Mutating a minibinder against a DUF4089 domain-containing protein from Hyphomicrobiales

Target sequence: MTGPDNPLAPPQAPDPAEAARQIAVTAATLTELAQQAGLEIVARLLNLVRIEAEIKLSEVKFRPPVDSSPHNKS

Starting binder: MEEEEEKEEKIIRIRDLIRRIQDFKDEVDELKKKAKDDPEAKEVLKSILKLLDKAEKILKKELEKIEEEEEE

Here is the predicted structure of the unmutated complex.
Amino acid sequence: MTGPDNPLAPPQAPDPAEAARQIAVTAATLTELAQQAGLEIVARLLNLVRIEAEIKLSEVKFRPPVDSSPHNKS
Amino acid sequence: MEEEEEKEEKIIRIRDLIRRIQDFKDEVDELKKKAKDDPEAKEVLKSILKLLDKAEKILKKELEKIEEEEEE
Repeated sequence: MTGPDNPLAPPQAPDPAEAARQIAVTAATLTELAQQAGLEIVARLLNLVRIEAEIKLSEVKFRPPVDSSPHNKS
Repeated sequence: MEEEEEKEEKIIRIRDLIRRIQDFKDEVDELKKKAKDDPEAKEVLKSILKLLDKAEKILKKELEKIEEEEEE
């Protein structure tokens, strides 16, 4: 009989996709507020924050695990 | 007077934005601390914090400029 591996507990920190959504929603709201105030430079910076979160954090999520292989040898 | 109304409205919006950005920076900083074991996520969050810091500085400079005109 194979001995059971000790699988890691559920993830203790939020994954990048959830963090990306939280950041993107907040940044979008602030972008709108800055635009309403006529502060285009600030709005552009806040929109860059949204883009960084949605694209860059999403790219981290898309990276497939390379060294993890579910091989059961025994 | 339309000019006075626009200036007052802008001050209110700038102060609100500064407060919201400060709260947002705190939230992103907490996420960065939690992403300590993920260097790619940490780098992205660090970049986001730099953008937020720059936006905050611009807002404070705008507010300071408007308030200085009131003193003159």

Every structure and outcome here comes from computation, and no affinity has been measured.

The first variant changes the binder's arginine 13 to isoleucine, leucine 31 to tyrosine, glutamate 40 to serine and valine 44 to leucine. It scores level with the starting design, which remains the incumbent. The binder gives up a hydrogen bond to the backbone of target Gln36 and a salt bridge to target Arg63, while its Tyr31 and Ser47 gain hydrogen bonds to target Gln22 and Glu52. These exchanges may cancel.

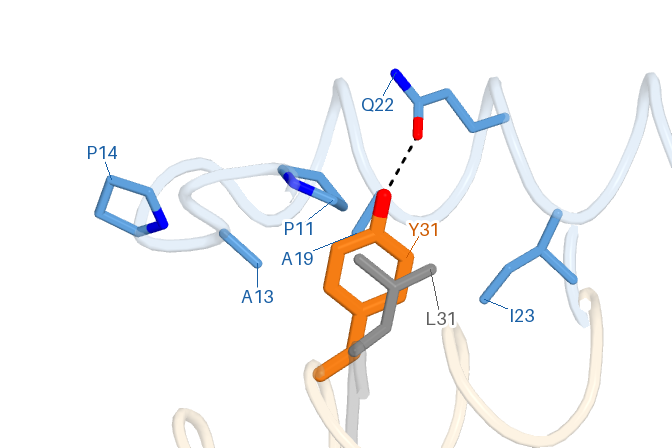
Leucine 31 to tyrosine near target Ala19, Gln22 and Ile23, with the old side chain gray, the new one orange and target residues blue. The close-ups each come from a single predicted structure, whose polar contacts are dashed; the text goes by what most predictions agree on, which may be fewer bonds.

Arginine 13 to glutamine, leucine 51 to lysine and alanine 55 to aspartate are strongly disfavored by the calculation. No reliable binding arrangement emerges. In the incumbent, Leu51 lies against target Leu48 and Val49, and Ala55 against target Leu45, so placing charges on this hydrophobic surface is a likely cause.

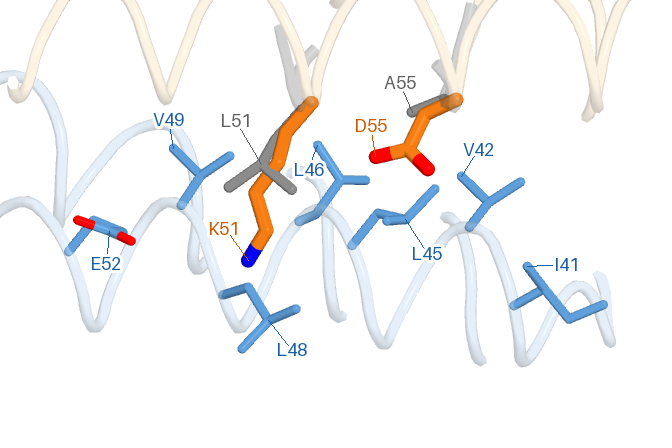
Leucine 51 to lysine and alanine 55 to aspartate, overlaid on the incumbent's pose near target Leu45, Leu48 and Val49.

With leucine 31 to glycine, glutamate 40 to tyrosine and alanine 41 to glycine, the variant is a poorer predicted binder. Position 31 loses its hold on target Ala19 and Ile23, and Tyr40 replaces the salt bridge with packing against target Glu59. The flexible glycines may also destabilize both binder helices.

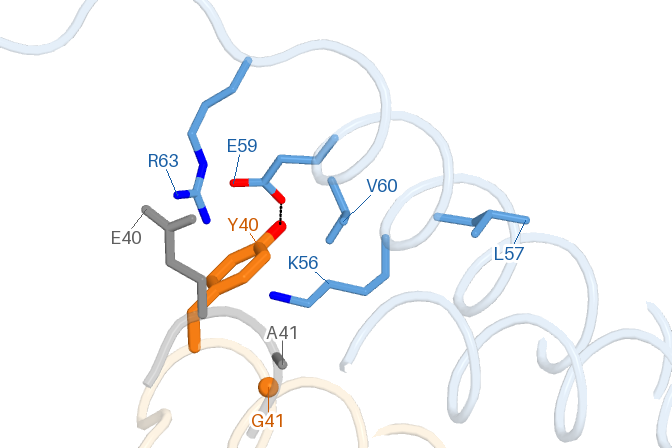
Glutamate 40 to tyrosine and alanine 41 to glycine near target Lys56, Glu59 and Arg63.

Alanine 35 to tryptophan, valine 44 to phenylalanine and isoleucine 58 to alanine give a design superior by the score, and it becomes the incumbent. Trp35 reaches target Asp15, Pro16 and Ala19, where alanine had no lasting contact. Val44 touched target Lys56 and Leu57, whereas Phe44 spans Ile23, Ala53 and Lys56. Ala58 only grazes target Val42, which isoleucine pressed against. The two rings plausibly bury more surface, though their separate contributions are unknown.

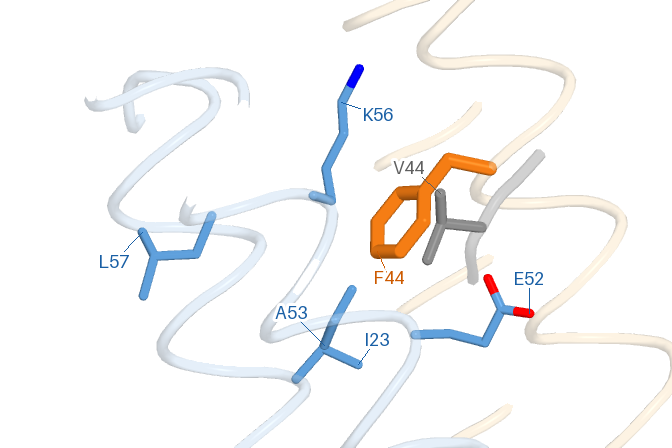
Valine 44 to phenylalanine among target Ile23, Ala53, Lys56 and Leu57.

Next come lysine 10 to glutamine, leucine 17 to isoleucine and serine 47 to arginine, which leave the score essentially unchanged and are not kept. Ile17 preserves the packing against target Leu33 and Ala34. Gln10 trades contact with target Leu39 for a hydrogen bond to the Ala37 backbone, and Arg47 forms a salt bridge with target Glu52. Such polar contacts compete with water, which may limit their value.

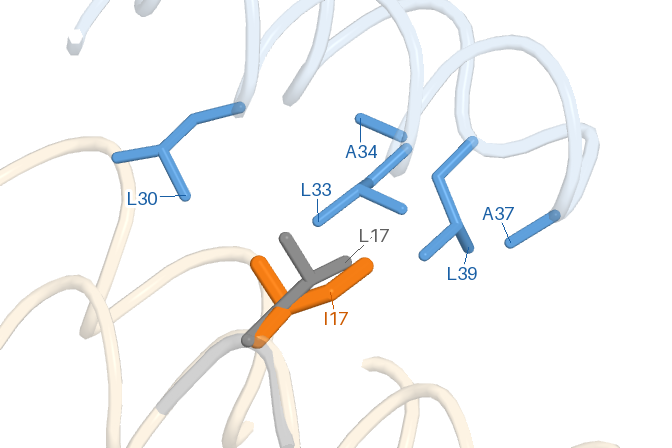
Leucine 17 to isoleucine beside target Leu33 and Ala34.

A variant carrying arginine 13 to glutamine, phenylalanine 24 to asparagine, phenylalanine 44 to leucine and leucine 52 to histidine is far inferior by the score. Phe24 sat among target Ile23, Thr26, Ala27, Leu30 and Val49, but Asn24 retains only Thr26. Leu44 keeps only target Lys56, and His52 puts a polar ring against target Val49. The loss of hydrophobic packing probably explains the drop.

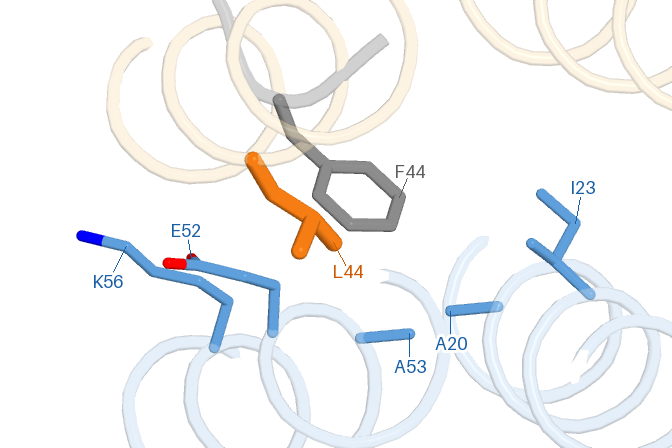
Phenylalanine 44 to leucine near target Ile23, Ala53 and Lys56.

Lysine 10 to glutamine and leucine 17 to isoleucine, now with glutamate 40 to aspartate and leucine 45 to arginine, make no appreciable difference to the score. Gln10 again bonds to the backbone of target Ala37, and Asp40 pairs with target Arg63. Against these gains, Ile17 loses target Ala34, and the binder's Ile14 and Ile48 lose target Leu39 and Ile23, respectively. Arg45 finds no partner, and the incumbent stays.

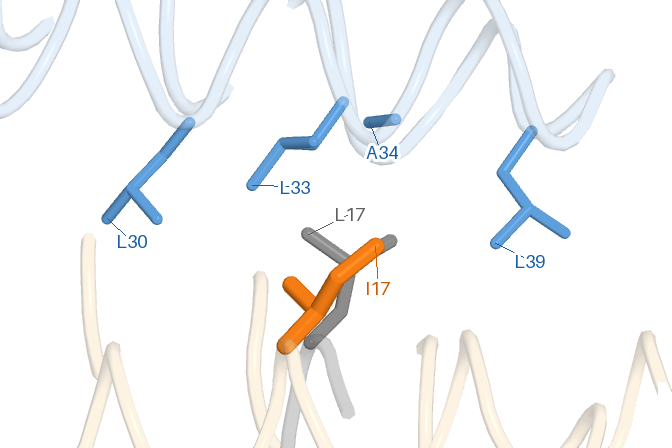
Leucine 17 to isoleucine near target Leu30, Leu33, Ala34 and Leu39.

Phenylalanine 24 to tyrosine, glutamate 40 to arginine, leucine 52 to tyrosine and alanine 55 to glycine produce a much poorer predicted binder. The complex is too uncertain for contacts to be assigned. Binder Phe24 and Leu52 both met target Val49, so the tyrosines may crowd that region or bury hydroxyl groups without partners.

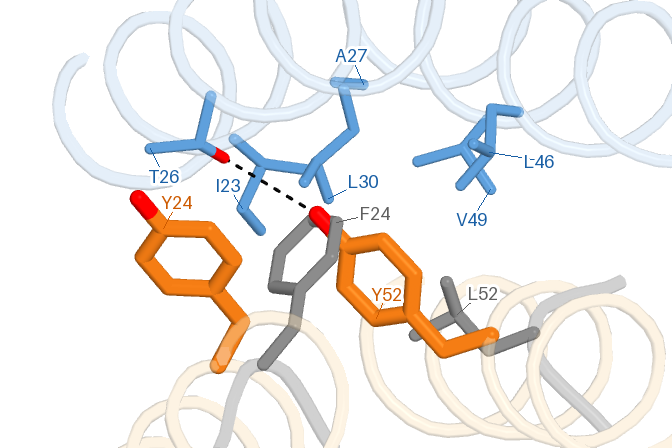
Phenylalanine 24 to tyrosine and leucine 52 to tyrosine near target Ile23, Leu30, Leu46 and Val49.

The calculation is indifferent to lysine 10 to histidine, arginine 13 to glutamine, glutamate 40 to tryptophan and alanine 41 to leucine, so none is retained. His10 and Gln13 keep the contacts with target Leu39 and Ala37. Trp40 spreads over target Lys56, Glu59, Val60 and Arg63, and Leu41 reaches target Pro16, while binder Ile14 loses target Leu39. Extra contact at this end of the interface evidently need not bring a gain.

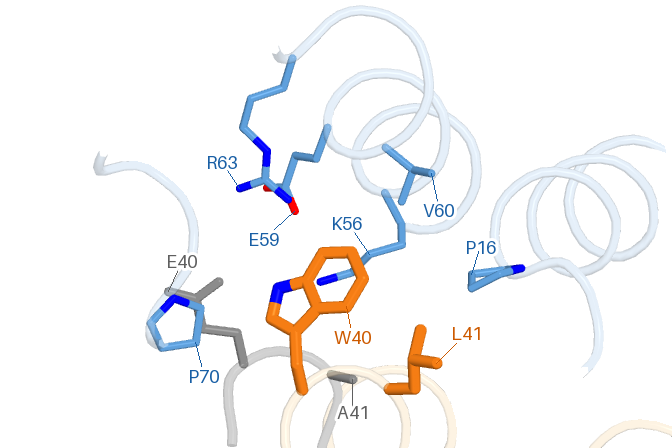
Glutamate 40 to tryptophan and alanine 41 to leucine near target Pro16, Lys56, Val60 and Arg63.

Combining phenylalanine 24 to threonine, leucine 31 to alanine, alanine 55 to glycine and alanine 58 to glutamine is disfavored by the calculation. Thr24, like asparagine earlier, reaches only target Thr26. Ala31 falls short of target Pro14 and Ala19, and Gly55 gives up close packing on target Leu45 and Leu46. Gln58 meets target Ile41 and Val42, apparently too little to offset the smaller side chains.

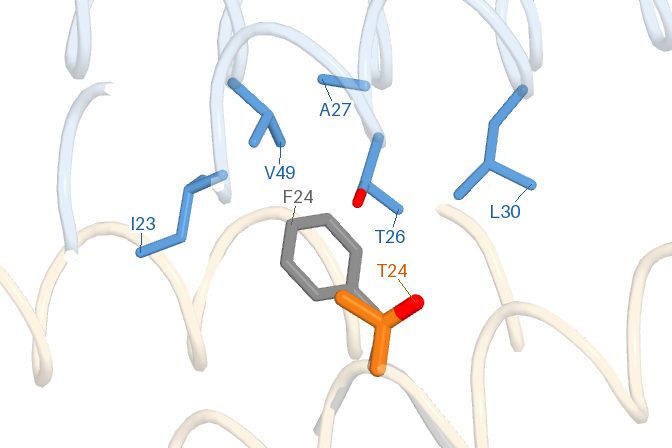
Phenylalanine 24 to threonine among target Ile23, Thr26, Ala27, Leu30 and Val49.

Leucine 31 to arginine, glutamate 40 to alanine and phenylalanine 44 to leucine yield a design inferior by the score. Arg31 keeps target Ala19 and hydrogen-bonds to Gln22, while position 40 makes little contact before or after. Leu44 lies on target Glu52 and Lys56 and misses Ile23 and Ala53. That retreat from nonpolar surface is a plausible cost, though the charge at 31 may share the blame.

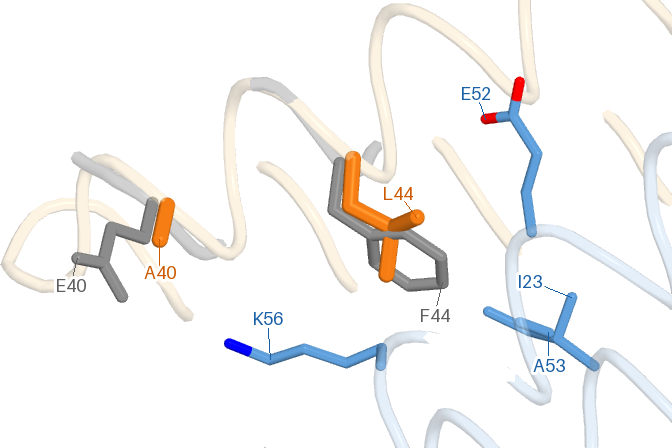
Phenylalanine 44 to leucine and glutamate 40 to alanine near target Ile23, Glu52, Ala53 and Lys56.

Methionine 1 to serine, leucine 45 to tyrosine, serine 47 to arginine and lysine 54 to methionine make a better predicted binder, the new incumbent. Tyr45 settles against target Ile23, which leucine only brushed. Arg47 pairs with target Glu52, and Met54 offers target Leu45 an uncharged neighbor. Position 1 stays off the interface, and Trp35 loses target Ala19. Since Arg47 appeared earlier without a net gain, Tyr45 and Met54 may matter more, but neither is isolated.

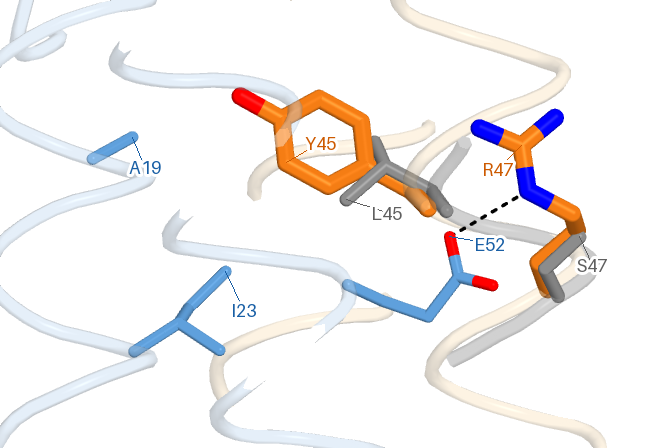
Leucine 45 to tyrosine and serine 47 to arginine near target Ala19, Ile23 and Glu52.

The set of leucine 17 to glutamine, phenylalanine 44 to leucine, methionine 54 to alanine and leucine 59 to valine is heavily disfavored by the calculation. Gln17 bonds to the backbone of target Leu30 but leaves Leu33. Leu44 misses target Ala20, Ile23 and Ala53, and binder Ile21 loses target Leu46. Ala54 and Val59 still touch target Leu45 and Val42. A new salt bridge from binder Asp38 to target Lys56 does not appear to make up for the lost packing.

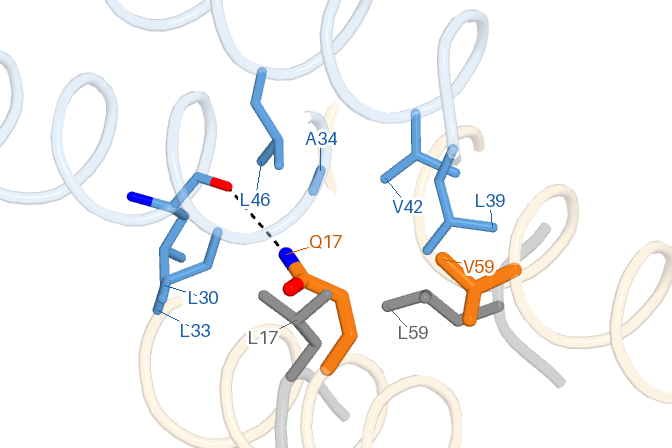
Leucine 17 to glutamine and leucine 59 to valine near target Leu30, Leu33, Leu39 and Val42.

Isoleucine 21 to leucine, lysine 34 to histidine, phenylalanine 44 to leucine and leucine 59 to valine result in a far poorer predicted binder. Leu21, His34 and Val59 keep their respective target partners, Leu46, Ala13 and Val42. Leu44 again lacks the ring's reach, and the binder's Leu17 and Ala55 lose target Leu33 and Leu46. Even fairly conservative substitutions seem able to loosen the fit.

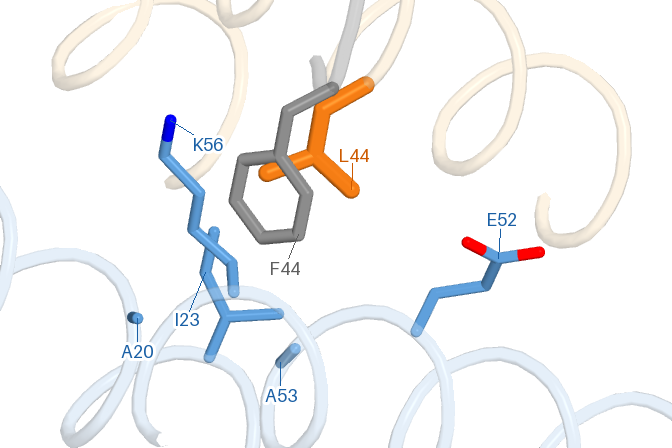
Phenylalanine 44 to leucine near target Ala20, Ile23, Glu52 and Lys56.

With arginine 13 to serine, isoleucine 14 to asparagine, phenylalanine 44 to leucine and leucine 59 to aspartate, the design is markedly inferior by the score. Ser13 loses the hydrogen bond to target Gln36, and Leu44 shifts toward target Glu52 as before. Asn14 and Asp59 still touch target Leu39 and Val42, but polar groups are probably poor company for those hydrocarbon side chains. Binder Leu17, Ile21 and Val28 also lose packing.

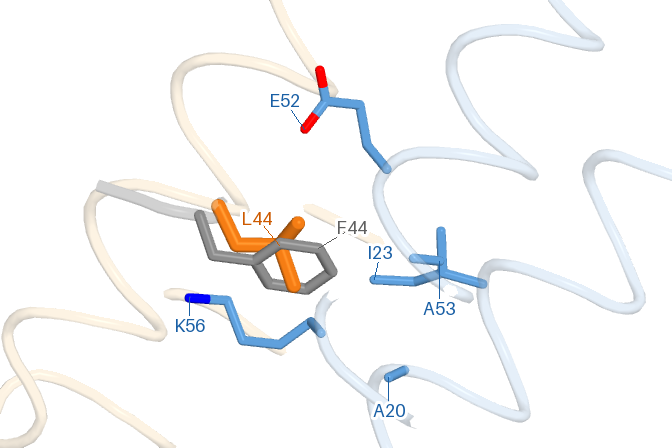
Phenylalanine 44 to leucine beside target Ile23, Glu52, Ala53 and Lys56.

Arginine 20 to tyrosine, glutamate 40 to arginine, phenylalanine 44 to alanine and leucine 51 to valine are sharply disfavored by the calculation. Tyr20 keeps target Leu30 and Leu33, but Ala44 makes no persistent contact. Val51 exchanges target Leu48 for Leu45, and the salt bridges to target Arg63 and Glu52 both disappear. Emptying the space that Phe44 filled is a likely contributor.

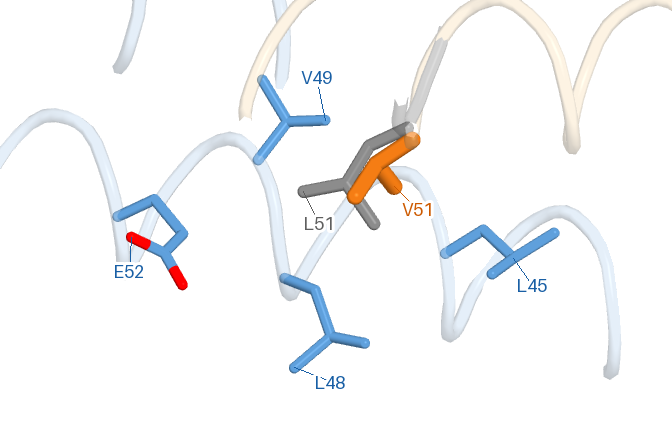
Leucine 51 to valine near target Leu45, Leu48 and Val49.

Leucine 31 to phenylalanine, isoleucine 66 to leucine and glutamate 67 to lysine tie with the incumbent, which is kept. Phe31 retains target Pro14 and Ala19 and adds Ile23, while positions 66 and 67 stay clear of the target. As with tyrosine earlier, a ring at 31 appears tolerated without offering an advantage.

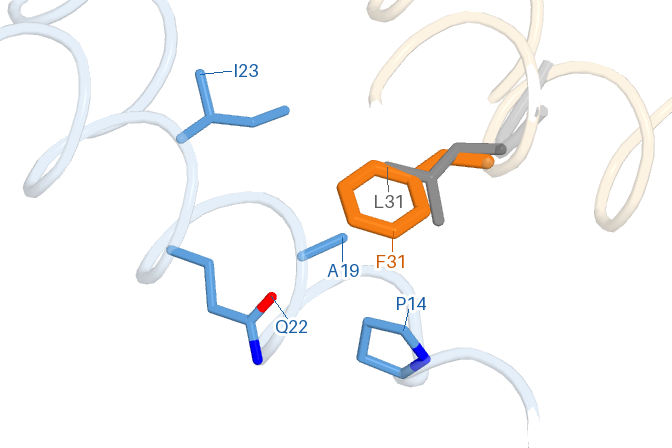
Leucine 31 to phenylalanine near target Pro14, Ala19 and Ile23.

Leucine 17 to tryptophan, valine 28 to glutamine and glutamate 40 to tryptophan give a substantially poorer predicted binder. Trp17 adds target Leu30 and Leu39, but binder Ile14, Arg20 and Phe24 lose target Leu39, Leu33 and Ile23, respectively, suggesting that the bulky ring displaces its neighbors. Gln28 sets an amide against target Ile23. Trp40 swaps the salt bridge for packing, though this residue was tolerated in an earlier variant.

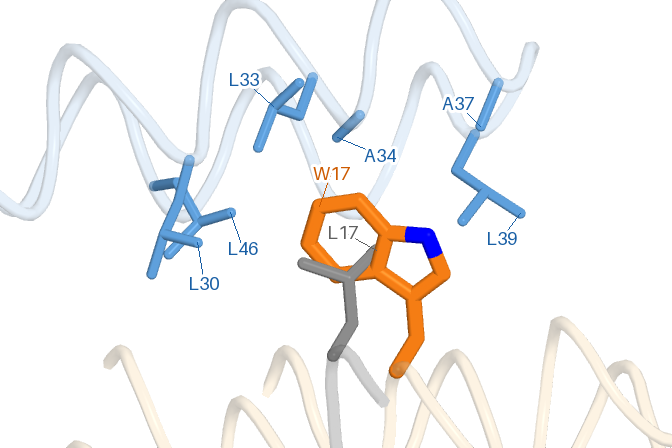
Leucine 17 to tryptophan among target Leu30, Leu33, Ala34 and Leu39.

The best design overall is the incumbent with Ser1, Trp35, Phe44, Tyr45, Arg47, Met54 and Ala58. It is a better predicted binder than the start, and its interface is modelled with confidence.

Final binder: SEEEEEKEEKIIRIRDLIRRIQDFKDEVDELKKKWKDDPEAKEFYKRILKLLDMAEKALKKELEKIEEEEEE

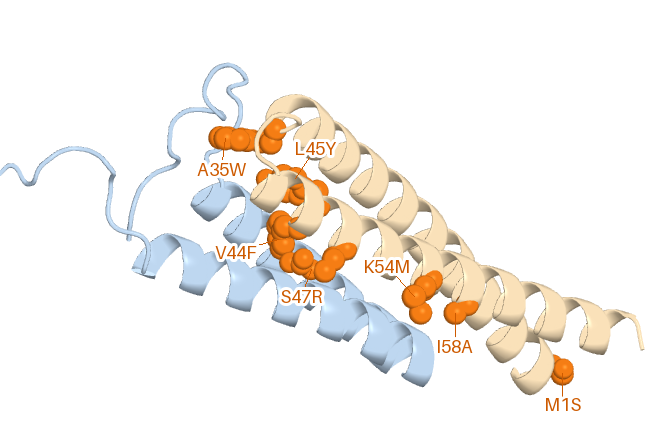
The final complex, with the target pale blue, the binder pale orange and side chains that differ from the start as orange spheres.

The predictions favor two binder helices presenting a closely fitted hydrophobic face to this target, although every mutation was judged in combination with others. Phenylalanine is preferred at binder position 24, among target Ile23, Thr26, Ala27, Leu30 and Val49, and at 44, against target Ala20, Ile23, Ala53 and Lys56. Every variant that removes either ring fares worse.

Around them, the calculation favors leucine or isoleucine at binder position 17 for target Leu33, and leucine or an aromatic residue at 31 for target Ala19. Nonpolar residues at binder positions 14, 21, 28, 48, 51, 52, 55 and 59 cover target Ile23 and the stretch from Leu39 to Val49. Trp35 near target Pro16, Tyr45 on target Ile23 and Met54 on target Leu45 belong to the favored combinations. Binder positions 10, 13 and 40 appear more permissive, and added salt bridges do not reliably help. The predictions argue against charged or polar groups on the hydrophobic face, glycine within the helices, smaller side chains at 24, 31 or 44, and excess bulk at 17 or 52.